# Covering the L98 strand of a DUF306 domain with a small binder

The surface at stake here is a strand edge with a greasy centre, flanked by a helix that offers polar and acidic groups and by a fringe rich in arginine. It belongs to a DUF306 domain-containing protein from *Aeromicrobium*, and the binder laid against it is a 63-residue miniprotein. Every structure and every verdict below came out of a computer model; nothing was measured at the bench, so whether any of these designs really binds is unknown.

Target sequence: MVVALVVGTALAVGGCQGGSSHPAPSASSSPPTAHDATRAEVVGLWTAGRSSSRLPVQVELRADGGVSGSDGCNSFSGRRWSLDGDRVRLRGAPLTSLVACSTVPGQWLSESSSFRVEEGRLVALDRRHEPLGSLSRTSS

Starting binder sequence: MLLKVREVRPARSYREGREVANEIYRRLGRHGVRPTDVLLAQLSEDDPIPMVIAEYWADRPIQ

In the starting model, the binder's helix 1 and its strand 2 closed over the target's L98. From the helix, Y14 hydrogen-bonded to the target's D71 and touched T96, L98, Q107, S110 and E111. R18 hydrogen-bonded to Q107, A21 sat on L98, and Y25 bonded to the backbone of L98 while resting on A100. From strand 2, V38 and L40 paired backbone to backbone with the target's L98 and T96. L39 lay on L95, Q42 on A93, and V52, from strand 3, on L98. Each variant below was built on the best design so far, which I'll call the parent.

## Helix 1 and strand 2 around L98

The first variant carried two changes, R18H and L39Q. In the parent, binder R18 hydrogen-bonded to the target's Q107, and binder L39 sat against the target's L95. So here's the deal with the R18H and L39Q variant: it was predicted to bind the target worse, and the parent stayed as it was. The model could not place either new side chain reliably, so there are no new contacts to read. One plausible factor is that glutamine is polar and suits a leucine neighbour less well than leucine does, but the pair can't be separated.

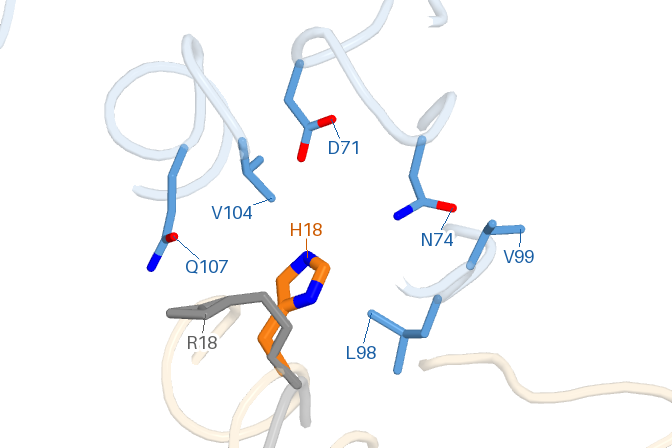
Close-up of R18H, with the old binder side chain in gray, the new one in orange, and target residues including L98, V104 and Q107 in blue. Here and below, any dashes link polar atoms that lie close in one sampled model; the text goes by what most predictions agree on, which may be fewer bonds.

## The loop after strand 2, and the strands behind it

The next change was S44W. S44 sat in the loop after strand 2 and had no steady contact with the target. Taken on its own, S44W appeared to disfavor binding strongly in the prediction, so the parent was kept. W44 had no trustworthy position in the model. Tryptophan is far bulkier than serine, and the loop may have had no room for it.

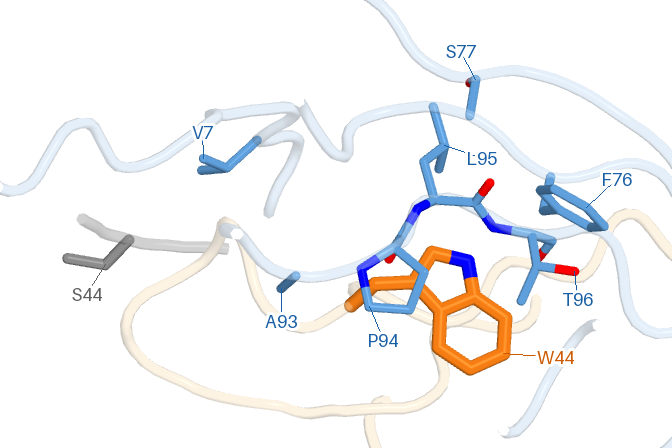
Close-up of S44W laid onto the earlier design's pose, with target residues including A93, P94 and L95.

Position 44 came up again with S44M, this time alongside I53W in strand 3. Neither S44 nor I53 had a steady target contact in the parent. It was the S44M and I53W variant whose binding was assessed here, and that binding was predicted to be far weaker than that of the parent, which carried on unchanged. Neither new residue was placed with any confidence. Both are larger than what they replaced, so crowding is a reasonable guess, though not one that can be pinned on either change.

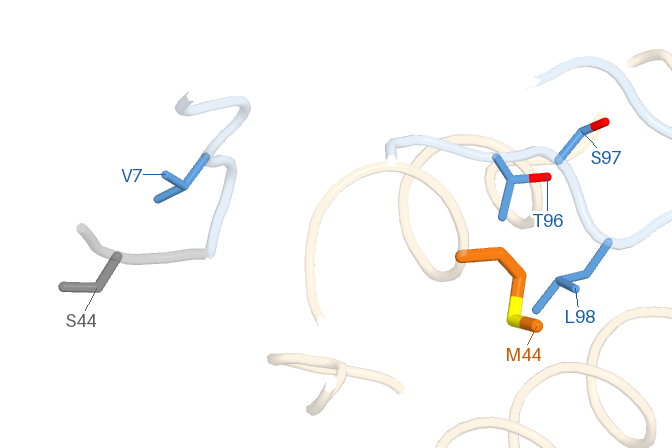
Close-up of S44M laid onto the earlier design's pose, with target residues including T96, S97 and L98.

Then came V8W with Q42I. V8, in strand 1, had no steady contact with the target, while Q42, in the loop, rested on the target's A93. V8W plus Q42I and their predicted consequence for complex formation: a large loss, with the parent retained. The model gave no dependable position for W8 or I42. Isoleucine gives up glutamine's polar group and tryptophan adds a lot of bulk; either could have hurt.

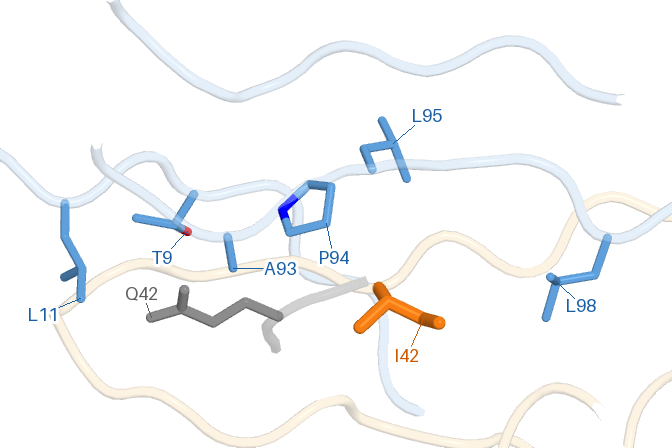
Close-up of Q42I laid onto the earlier design's pose, with target residues including A93, P94 and L95.

## The helix face over L98 and A100

The next variant combined A21R with L43I. A21 sat directly on the target's L98 from helix 1, whereas L43, in the loop, had no steady target contact. For A21R and L43I together, the predicted effect on binding was very unfavorable, and the parent held its place. Neither replacement could be placed reliably. A long, charged arginine is a poor match for a spot where a tiny alanine met a leucine, which may be part of the story.

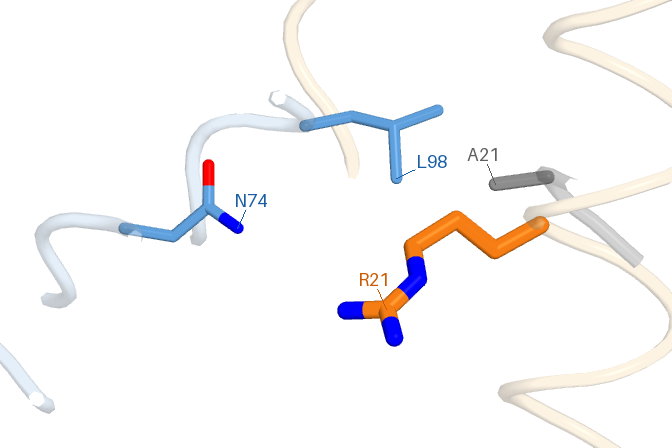
Close-up of A21R, with target residues N74 and L98.

V8I and Y25R were tested together next. V8 still had no steady target contact. Y25 hydrogen-bonded to the backbone of the target's L98 and lay on A100. Looking at V8I and Y25R, the predicted binding verdict was favorable, and by a large margin, so both changes went into the parent. R25 kept both of the tyrosine's contacts, and I8 still touched nothing steadily. The binder settled into a shifted pose in which its Y14 gained a hydrogen bond to the target's N74 and lost its contact with E111. Arginine is long and polar enough to keep that backbone bond, but the contacts don't account for so large a gain.

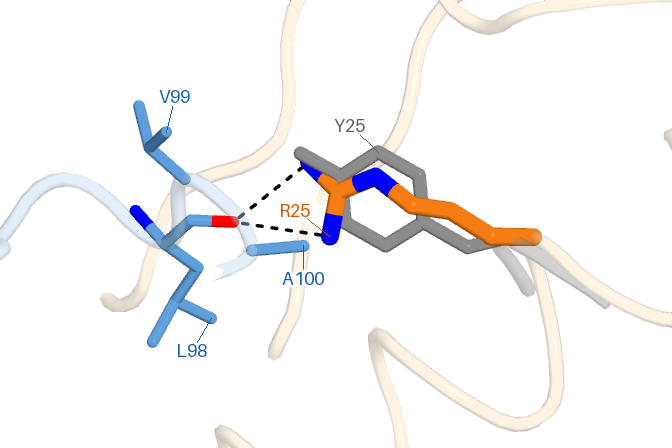
Close-up of Y25R, with target residues L98, V99 and A100.

With the new pose, binder R18 both rested on the target's V104 and hydrogen-bonded to Q107. The next change was R18V. So here's the deal with the R18V variant: it was predicted to bind the target far worse, and the parent was left alone. V18 only grazed the target's L98, and Y14 lost its contact with D71. Valine's side chain cannot hydrogen-bond, so the link to Q107 was gone, which probably mattered.

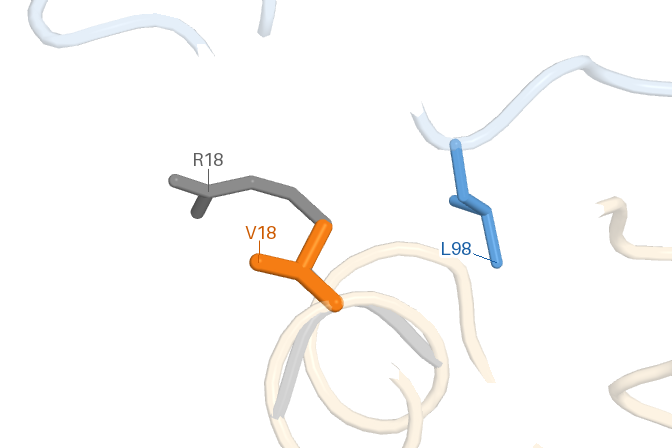
Close-up of R18V with the old binder laid onto the new pose, showing target residue L98.

A21M and A41L arrived as a pair. A21 still sat on the target's L98, and A41, in strand 2, brushed P94 and L95. Taken together, A21M and A41L appeared to disfavor binding strongly in the model, and neither was kept. Neither new side chain had a believable position. Both are bigger than alanine, so this may be a tight part of the interface, but the two were not tested apart.

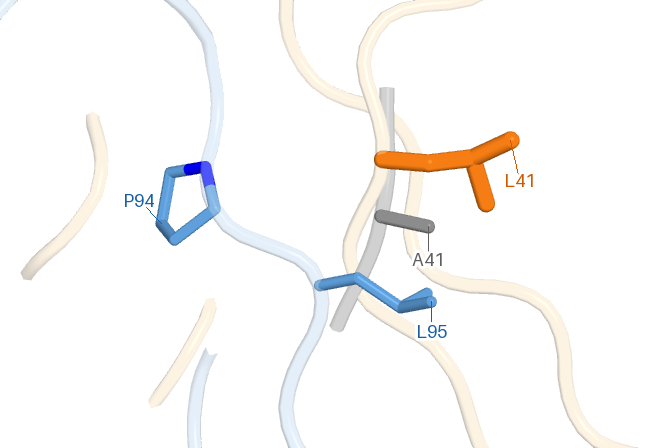
Close-up of A41L, with target residues P94 and L95.

## Strand 2 along T96 and L98

The following variant had N22V and L40M. N22, on helix 1, grazed the target's A100. L40 paired backbone to backbone with T96 and lay on L98. It was the N22V and L40M variant being judged here, and its predicted binding was far weaker than the parent's, so the parent stood. M40 kept the backbone pairing and touched P94, T96 and L98, while V22 touched nothing steadily. Y14 lost its hydrogen bond to N74 and its contacts with D71 and L98. That loss around Y14 fits the verdict better than anything at position 40 itself.

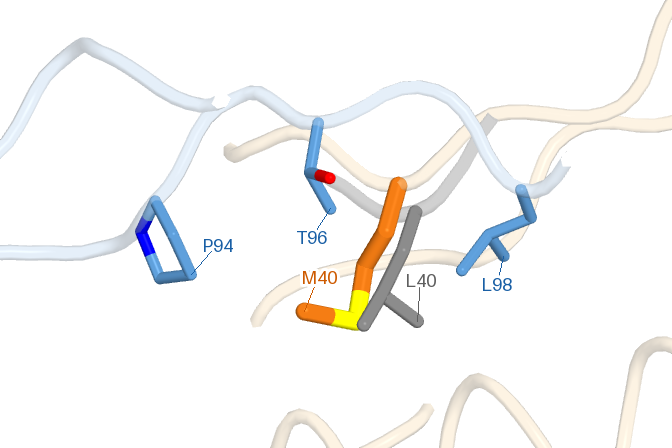
Close-up of L40M, with target residues P94, T96 and L98.

D37S was a change at the start of strand 2, where D37 had no steady contact with the target. D37S and its predicted consequence for complex formation: a loss, and the parent was unchanged. S37 touched nothing either, but its neighbour L39 moved off the target's L95 and onto S97. Swapping a charged residue for a neutral one may have disturbed the strand locally, though the contacts say little.

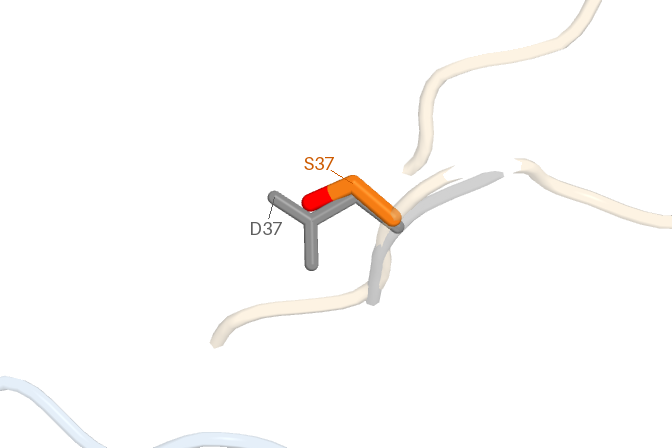
Close-up of D37S, where no target residue is close enough to be drawn.

## Helix 1 facing E111

R15S came with R25H. In the parent, binder R15 formed a salt bridge with the target's E111, and R25 held the backbone of L98 and rested on A100. For R15S and R25H, the predicted effect on binding was very unfavorable, so both arginines stayed. S15 still hydrogen-bonded to E111 and H25 repeated R25's contacts, but Y14 lost D71, N74 and L98. Serine has no charge to offer a glutamate, a likely though unproven contributor.

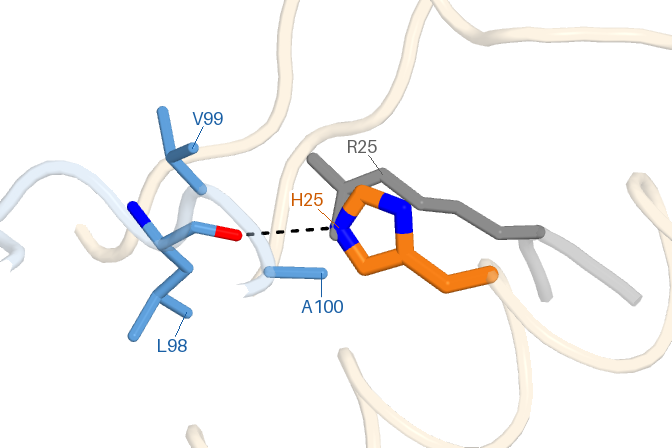
Close-up of R25H, with target residues L98, V99 and A100.

R15S returned with a different partner, G17I. R15 still paired with the target's E111, and G17 just grazed L98. Looking at R15S and G17I, the predicted verdict was again heavily unfavorable, and the parent went on as before. Neither residue was placed reliably. The lost charge pairing could be at work again, but so could the bulk of isoleucine where there had been no side chain.

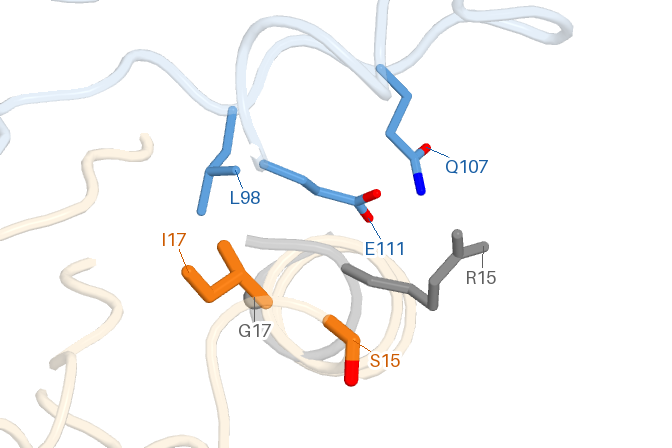
Close-up of G17I and R15S laid onto the earlier design's pose, with target residues L98, Q107 and E111.

## Strands 2 and 3, from L95 outward

Next up were L40Y and A41S. L40 had its backbone pairing with the target's T96 and its contact with L98, and A41 brushed P94 and L95. So here's the deal with the L40Y and A41S variant: it was predicted to bind the target worse, and the parent was retained. Y40 kept the pairing and touched both T96 and L98, and S41 made fuller contact with L95. On contacts alone this looks no poorer; tyrosine's extra size may have cost something the contacts don't show.

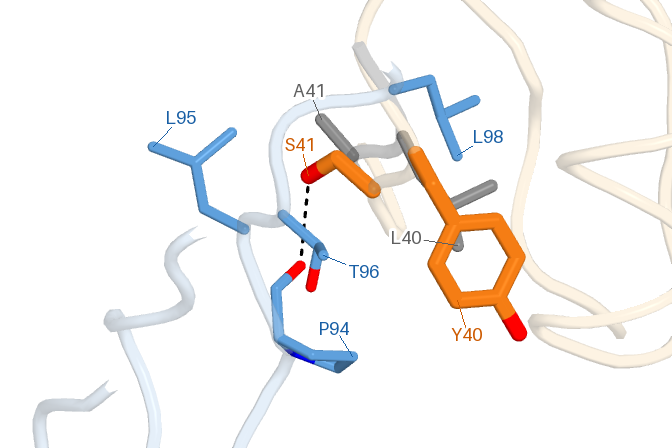
Close-up of L40Y and A41S, with target residues P94, L95, T96 and L98.

M51Y altered strand 3 at a position with no steady target contact. Taken on its own, M51Y appeared to disfavor binding strongly in the prediction, and M51 was kept. Y51 had no steady target contact either, and nothing at the interface explains the drop. A poorer fit within the binder is possible, since tyrosine is larger and more polar than methionine.

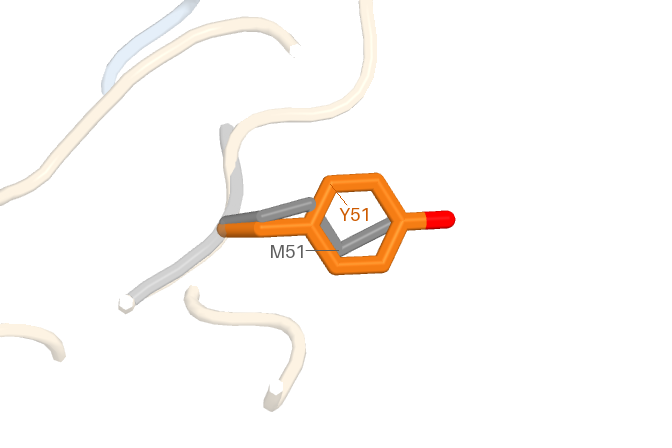
Close-up of M51Y with the old binder laid onto the new pose, where no target residue is close enough to be drawn.

L39N and P50G were made together. L39 rested on the target's L95, while P50, in strand 3, had no steady target contact. It was the L39N and P50G variant under assessment here, and its predicted binding was stronger than the parent's, so both changes were carried forward. N39 only skimmed L95, T96, S97 and L98, and G50 touched nothing. Elsewhere, Y14 regained E111, and Q42 moved from A93 to P94, pairing with it backbone to backbone. Those gains may explain the improvement, but which change brought them is unknown.

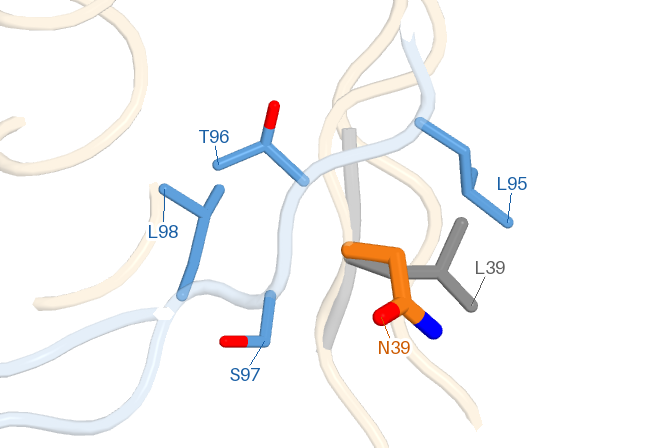
Close-up of L39N, with target residues L95, T96, S97 and L98.

## The loop beside R79 and R127

Q42R changed the loop residue that now paired with the target's P94 through its backbone and rested on it. Q42R and its predicted consequence for complex formation: a gain, and the parent took it on. R42 kept both contacts, although it sat near two target arginines, R79 and R127, a like-charge arrangement that should not help. Meanwhile binder E45 formed a salt bridge with R79, and R25 picked up a contact with V99. The new E45 pairing of opposite charges may have outweighed the repulsion.

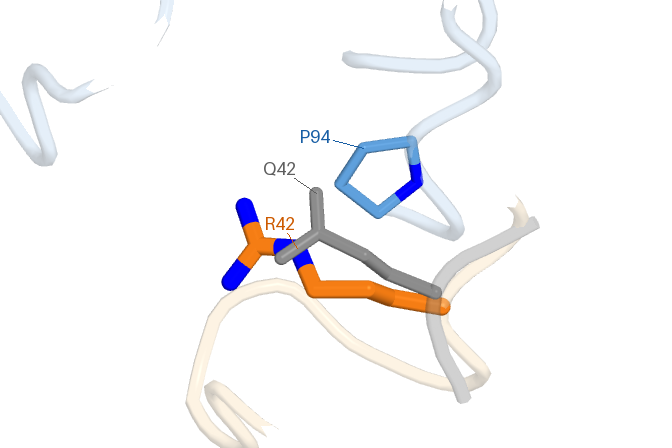
Close-up of Q42R, with target residue P94.

L40M then reappeared, now with S44G. L40 still paired with the target's T96 and touched L98, and S44 grazed G92, A93 and P94. For L40M and S44G, the predicted effect on binding was very unfavorable, and the parent stayed put. M40 repeated L40's contacts, and G44 grazed only A93. E45 swapped its salt bridge from R79 to R91 and lost its contact with L90. Glycine is more flexible than serine, which may have loosened the loop, but L40M cannot be excluded as a cause.

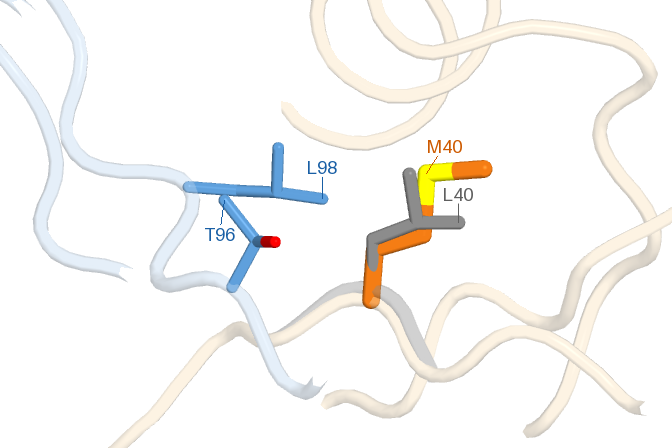
Close-up of L40M with the old binder laid onto the new pose, showing target residues T96 and L98.

## Strand 2 directly over L98

The last change was V38Y. V38 paired backbone to backbone with the target's L98 and also rested on it. Looking at V38Y, the predicted binding verdict was strongly unfavorable, and V38 remained. Y38 still touched L98, but the backbone pairing was gone, along with Y14's contact with E111, R18's with V104 and R25's with V99. Tyrosine is much larger than valine and probably did not fit without disturbing the strand.

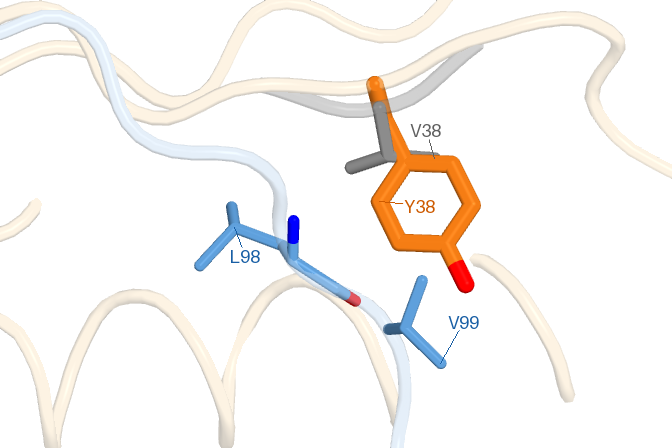
Close-up of V38Y with the old binder laid onto the new pose, showing target residues L98 and V99.

## The finished interface

The best design overall was therefore the Q42R variant, which also carried V8I, Y25R, L39N and P50G. It was predicted to bind far better than the starting design.

Final binder sequence: MLLKVREIRPARSYREGREVANEIRRRLGRHGVRPTDVNLARLSEDDPIGMVIAEYWADRPIQ

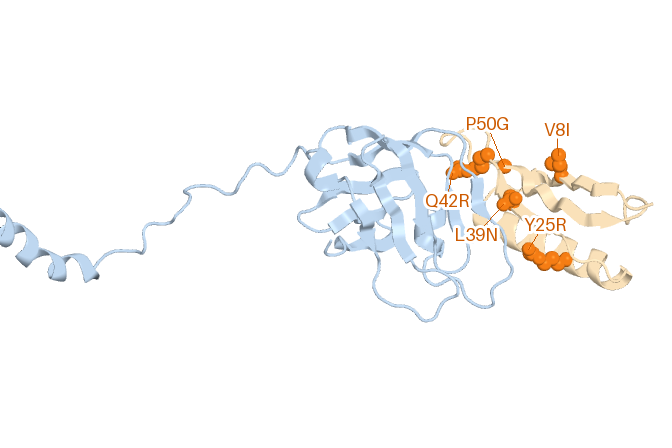
The whole final complex, with the target in pale blue, the binder in pale orange, and the side chains that differ from the start as orange spheres.

## What this target wants from a binder

The predictions favor a compact, greasy patch over the target's L98, built from A21, V38, L40 and V52. V38 has the clearest support, since V38Y alone cost the backbone pairing and much of the predicted binding. Small alanine at 21 and leucine at 40 also look preferable, but every replacement there came with a second change.

Around that patch, the predictions favor polar and charged side chains that reach the target's edges. Y14 was never changed, yet its contacts with D71, N74 and E111 often thinned out in the weaker variants. R18 suits Q107 and V104, and R18V on its own was heavily penalised. Arginine at 25 held the L98 backbone in the better designs, although its arrival was paired with V8I. R15 may help by facing E111, but both serine variants had company.

At the arginine-rich fringe, an acid such as E45 is the natural partner for R79. R42 was favored there despite its like charge, so that is a result to note rather than a rule to copy. Position 39 tolerated asparagine alongside P50G, while glutamine fared worse alongside R18H.

What the predictions advise against is bulk in the loop at S44, where tryptophan alone did badly, and casual changes at D37 and M51. Those two barely met the target, if at all, yet changing either one alone weakened the predicted binding.